Scientist: The target is an N-acetyltransferase domain-containing protein from Actinomycetes: MGHAEALERFERANREFFARHVSDRGDEYFEQFEHGLAALAEENRSARSLFFVAVDSGGEVVARVNVYDIDQPERTELGFRVAEHAEGKGVTTRAVQAALQVAGTRGVGTVAARASTANVASQRVLEKCGFVGTGQAERPAGSSKDFVGYRKDL

The starting nanobody, numbered sequentially, is: QVQLQESGGGLVQAGGSLRLSCTVSGRIRSRSAIGWFRQAAGKGREFVAAMIRYEGIAYHTDSVKGRFTISKDSAKNTMYLQMNSLKPEDTAVYYCAHSDYDDYGDGEDDYDNWGQGTQVTVSS

Predicted starting complex, target first:
Amino acid sequence: MGHAEALERFERANREFFARHVSDRGDEYFEQFEHGLAALAEENRSARSLFFVAVDSGGEVVARVNVYDIDQPERTELGFRVAEHAEGKGVTTRAVQAALQVAGTRGVGTVAARASTANVASQRVLEKCGFVGTGQAERPAGSSKDFVGYRKDL
Amino acid sequence: QVQLQESGGGLVQAGGSLRLSCTVSGRIRSRSAIGWFRQAAGKGREFVAAMIRYEGIAYHTDSVKGRFTISKDSAKNTMYLQMNSLKPEDTAVYYCAHSDYDDYGDGEDDYDNWGQGTQVTVSS
């Protein structure tokens, strides 16, 4: 991970913003940040997942896009998050499109995604990138975290 | 269909150690969490620890921090709870649970699938 310090700054600077739609990852995440990055690096090296960052001209991370389980055709899933200051500027859409392109060249045929029912911005990004809603909740009824499922064939 | 099975429970003296295993049958996403809960006799299930699988980030409830360690075998669908410095109040049935999202929670309602439990008894 050539951008480890910039990535930690990104996650710290946007911690409260991300917590608006998903649970805060907590102090434990930051205490273990280097360990977590090493695990992600191993995922990349073993070709089990693809992890991308989008950076600005100053080298600061503005978005993360992850494609998990690329070696398991029915389980490949995309996730993303964008810095608050970069929201609404097309950064996330372009980053997701680029990640999908790379996944396609690696032989991935179908990608799933999930977005909180309350996170309209993420839902719009997925729709702009050609994902189609599956119409099914991804968690049990009564869960405090309701999600909408999406799917795209590449 | 995800199925979970705990093993490794038993009787141990206070101050001792025990390692629990949670074996997952079926395919689970990397974007998921595995948690441990415990239930003492006559009590509700309480959160012990959880790990987000793809990053290996571990979370522990305060009463077990420094004593219990959650870990995974990266080559297998198996998660472990290493329990050191055990106390009589750790006596409980221990359950592993799976959430199909990388957002861990400390409530029962945050987890989708549960094992049948394994008894841990810590004698004085």

Colleague: Every structure and binding effect here is a computational prediction rather than a measurement.

Scientist: What does Y101->N do in the binder's CDR3?

Colleague: It is predicted to be harmless. Y101 lies against target R114 and F147, whereas the smaller asparagine touches P140 instead. The tyrosine ring seems dispensable, but the starting design remains our template, the best so far.

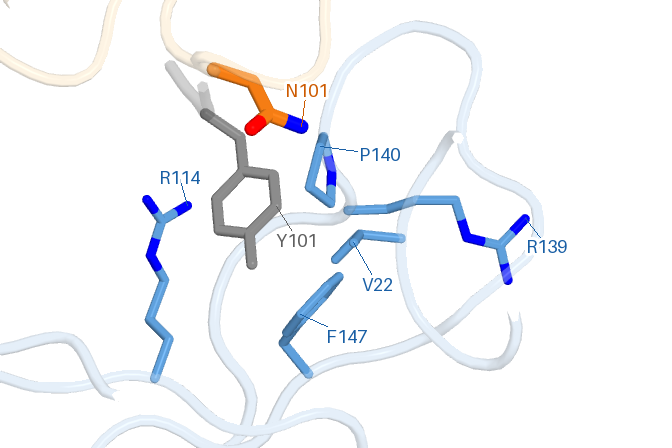
Y101->N near target R114, P140 and F147, with the old side chain gray, the new one orange and target residues blue. In every panel, a dashed line is a polar contact in that particular model; the description keeps to bonds found in a majority of the models.

Scientist: And S99->W + Y101->K, in the same loop?

Colleague: The predicted effect is neutral, so the template stands. The S99 hydrogen bond to target R139 and the Y101 packing both disappear, and neither new residue finds a lasting partner. Those contacts apparently contribute little here.

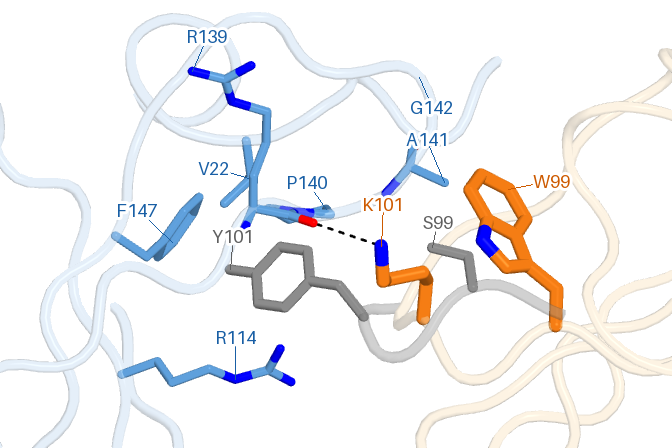
S99->W + Y101->K near target R114, R139 and F147.

Scientist: What about S30->N in CDR1 with Y54->G in CDR2?

Colleague: That brings a large predicted loss, with no reliable binding pose. In the template, S30 hydrogen-bonds to target D69, while Y54 rests on L40 and Y68 and hydrogen-bonds to R25. Glycine would leave that hydrophobic patch uncovered, though either replacement could be responsible.

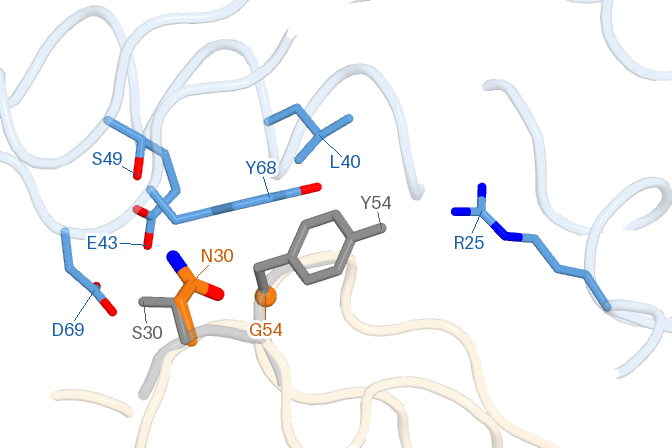
S30->N + Y54->G near target R25, L40, Y68 and D69.

Scientist: How does I28->P + E55->G fare?

Colleague: It is expected to reduce affinity, and its placement on the target is uncertain too. Binder I28 has no persistent contact, but proline could distort CDR1. Glycine removes the E55 salt bridge to target R25 and may loosen CDR2. Their effects cannot be separated.

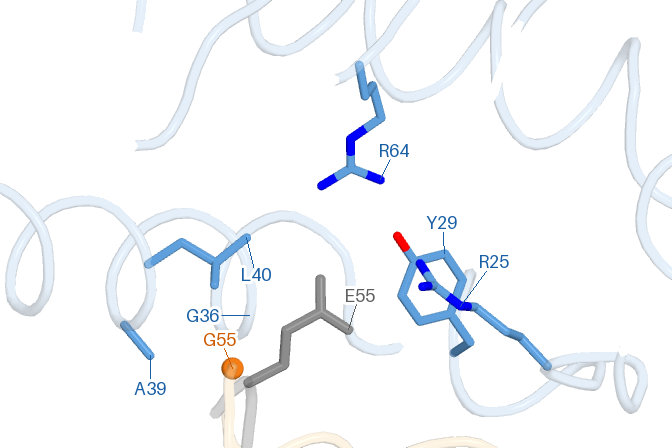
The E55->G replacement near target R25, Y29 and L40.

Scientist: Next is Y59->Q, in CDR2.

Colleague: Predicted affinity is essentially unchanged. Tyrosine leans on target E28, while glutamine only grazes D24, R25 and E28. Binder H60 gains hydrogen bonds to E28 as K65 loses its salt bridge there, perhaps an even trade. We keep the template.

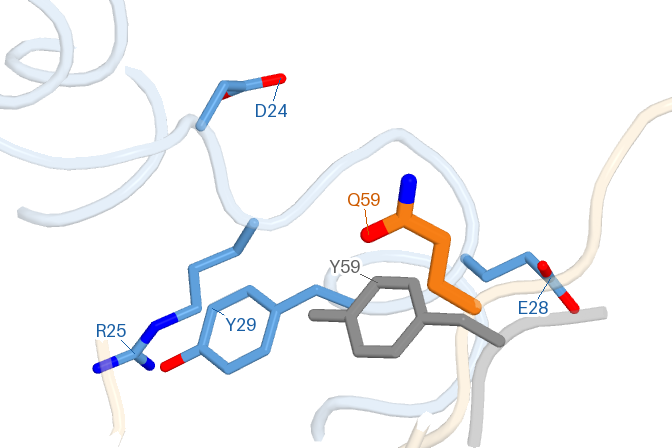
Y59->Q near target D24, R25 and E28.

Scientist: What happens with I28->L?

Colleague: It gives a predicted gain and becomes the template. Where isoleucine has no stable contact, leucine's backbone hydrogen-bonds to target Q72. Binder S30, Y54 and Y59 also gain packing on target Y68, E43 and Y29, respectively. Moving the side chain's branch away from the backbone may let CDR1 settle better.

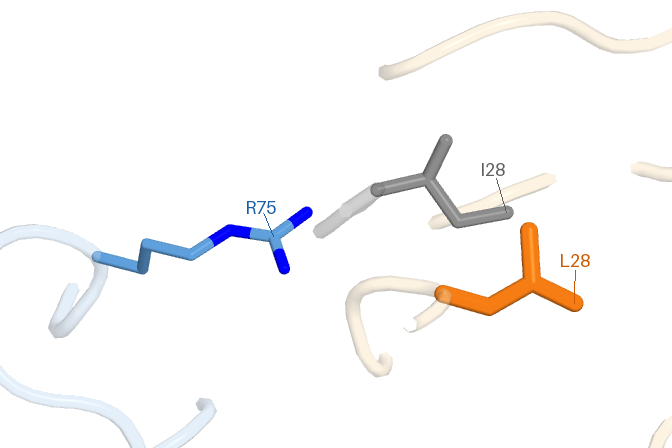
I28->L near target R75.

Scientist: And Y54->L + D103->V, in CDR2 and CDR3?

Colleague: The pair is expected to enhance affinity, and both replacements carry forward. L54 gives up tyrosine's hydrogen bond to target R25 but still nestles against L40, E43, F51 and Y68, a largely hydrophobic patch that should suit leucine. Binder E55 exchanges its R25 salt bridge for packing on G36 and L40. V103 loses aspartate's contacts with target V22 and S23 and makes no steady new ones. Neither replacement can take the credit alone.

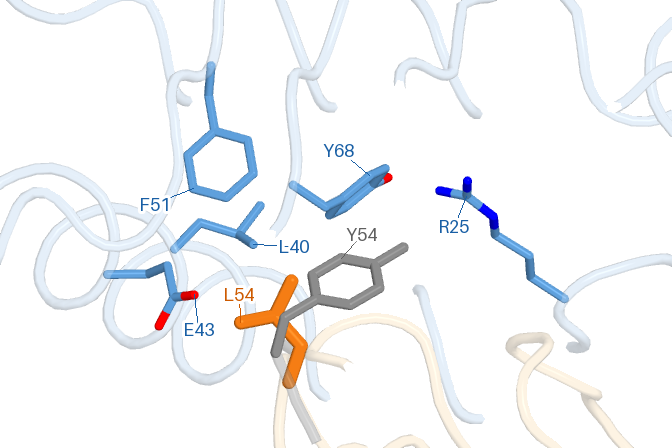
The Y54->L replacement near target R25, L40, E43, F51 and Y68.

Scientist: What about Y59->L + Y101->W?

Colleague: The predicted effect is positive, making this the new template. Y101 sits against target R114 and R139, while tryptophan lies against R114 and F147, where a broad ring could suit both arginine and an aromatic neighbor. L59 loses tyrosine's hydrogen bond to the target's R25 backbone and only brushes R25 and E28. Binder R27 and H60 gain hydrogen bonds to target Q72 and E28, respectively, so the benefit may be spread out.

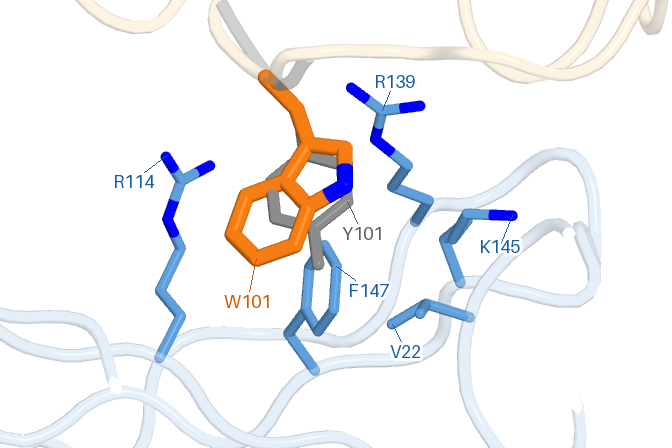
The Y101->W replacement near target R114, R139 and F147.

Scientist: How does Y104->R do in CDR3?

Colleague: It is predicted to be harmful. Tyrosine packs against target R25 and Y29, and arginine keeps only R25. Losing the aromatic contact and putting a positive charge beside another probably outweigh the return of binder E55's salt bridge to R25.

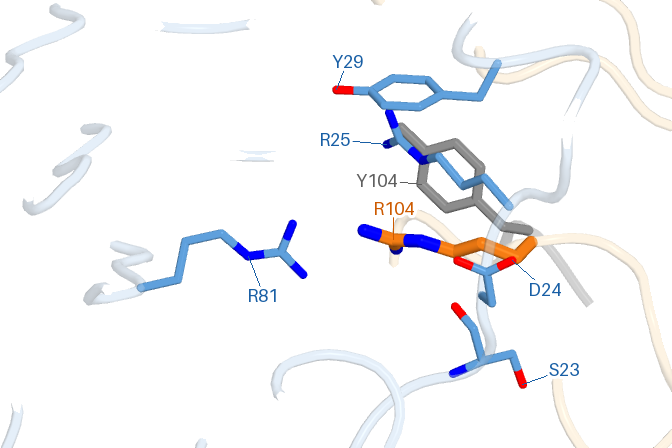
Y104->R near target R25 and Y29.

Scientist: And I57->P in CDR2?

Colleague: Here the predicted loss is large, and the binder adopts a different pose. I57 fits against target Y29, Q32 and G36, whereas proline ends up on R25. Its short, rigid ring may neither fill that helical surface nor preserve the loop's shape.

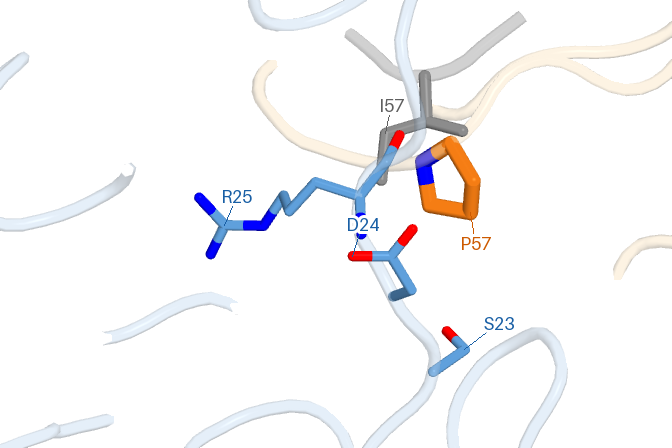
I57->P near target S23, D24 and R25, with the old binder laid onto the new pose.

Scientist: What does D100->S do in CDR3?

Colleague: It is expected to reduce affinity. Serine retains the backbone hydrogen bond to target R114 but loses aspartate's salt bridges to R114 and R139. With no other contact changes, the negative charge looks like the important feature.

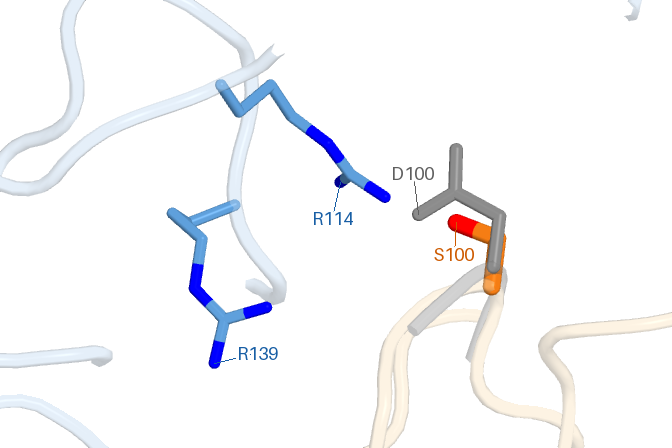
D100->S near target R114 and R139.

Scientist: What about L59->I?

Colleague: That is predicted to be harmless, and L59 stays. Isoleucine sits more closely against target E28 than leucine does, without apparent benefit. As with glutamine, this position seems tolerant.

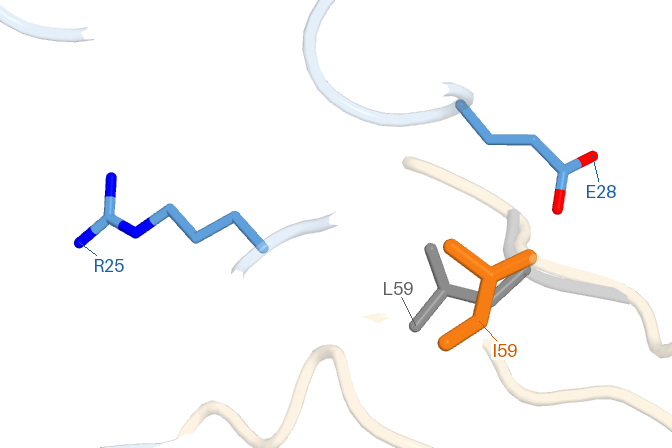
L59->I near target R25 and E28.

Scientist: And A58->T in CDR2 with D112->K in CDR3?

Colleague: Together their predicted effect is negative. Threonine keeps alanine's backbone hydrogen bond to target Q32 and adds side-chain bonding, while lysine swaps aspartate's salt bridge to R139 for one to E138. Binder S30 loses its hydrogen bond to target E43, and H60 and K65 lose contacts with E28. The charge reversal near R139 is a plausible cause, but so is the bulk at 58.

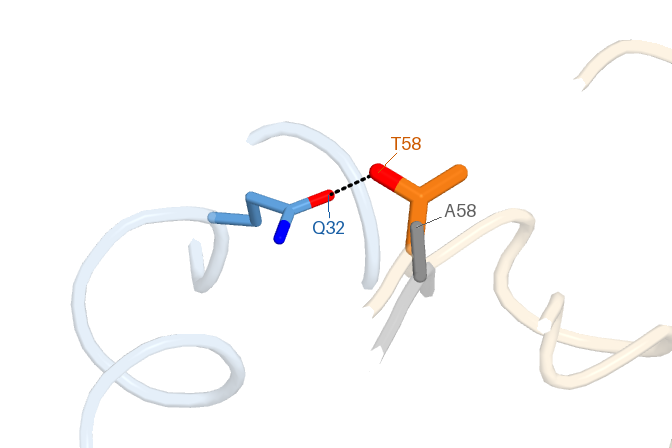
The A58->T replacement near target Q32.

Scientist: What does A58->K do by itself?

Colleague: It yields a predicted loss. The backbone bond to target Q32 survives, but lysine adds no contact, and binder H60 and K65 again lose contacts with target E28. Since that also happens in the threonine design, larger side chains may shift this stretch.

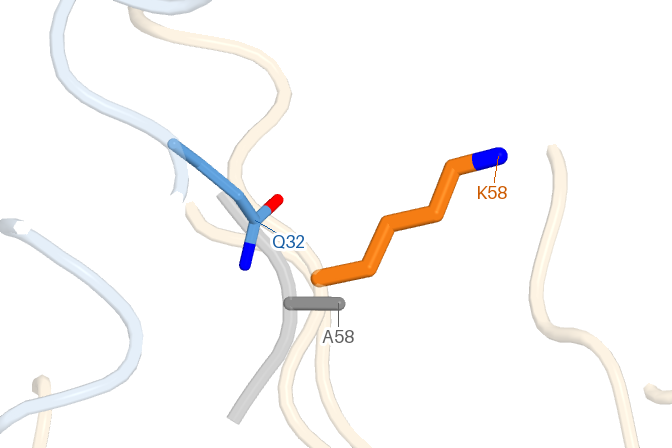
A58->K near target Q32.

Scientist: And L28->V?

Colleague: The replacement is predicted to be harmful. In this template leucine only skims target R75, and valine only skims Q72, but neighboring binder R27 loses its hydrogen bond and packing with Q72. Valine branches near the backbone, like isoleucine, which suggests this position acts through loop shape.

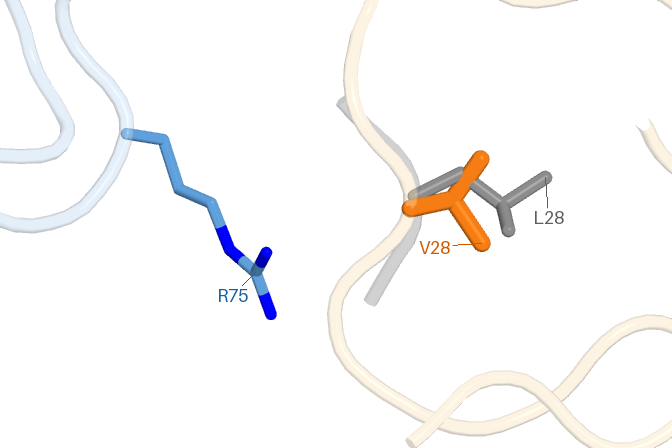
L28->V near target R75.

Scientist: Which design is best overall?

Colleague: The one carrying I28->L + Y54->L + Y59->L + Y101->W + D103->V. It shows a large predicted gain over the start, with moderate confidence in its interface: QVQLQESGGGLVQAGGSLRLSCTVSGRLRSRSAIGWFRQAAGKGREFVAAMIRLEGIALHTDSVKGRFTISKDSAKNTMYLQMNSLKPEDTAVYYCAHSDWDVYGDGEDDYDNWGQGTQVTVSS

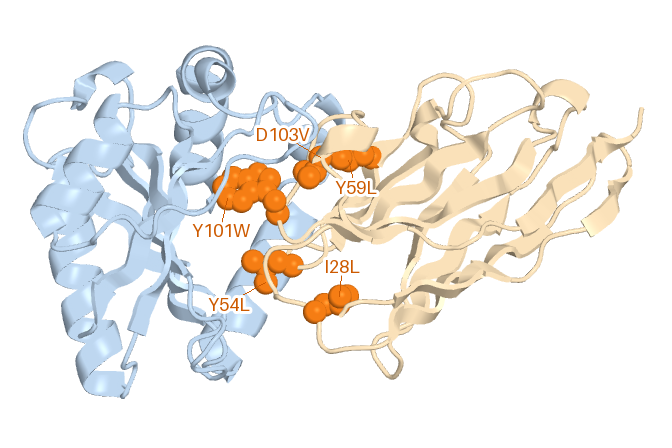
The final complex, with the target pale blue, the binder pale orange and side chains that differ from the start as orange spheres.

Scientist: So what does this target want from a binder?

Colleague: The predictions favor hydrophobic side chains in CDR2, with L54 on the target's L40, F51 and Y68 patch and I57 against Y29, Q32 and G36, beside a small A58. In CDR3 they favor acidic D100 facing target R114 and R139, probably helped by D112, and aromatic Y104 on R25 and Y29. In CDR1, L28 appears to support R27 against target Q72, while S30 hydrogen-bonds to E43 and D69.

Binder positions 59 and 101 tolerate variety, although W101 belongs to an improved pair, and the polar contacts of D103 seem expendable. The predictions argue against proline at 57, lysine at 58, valine at 28, arginine at 104 and removing the charge at 100. Glycine at 54 or 55 and proline at 28 are suspect too, though they appear only in paired replacements.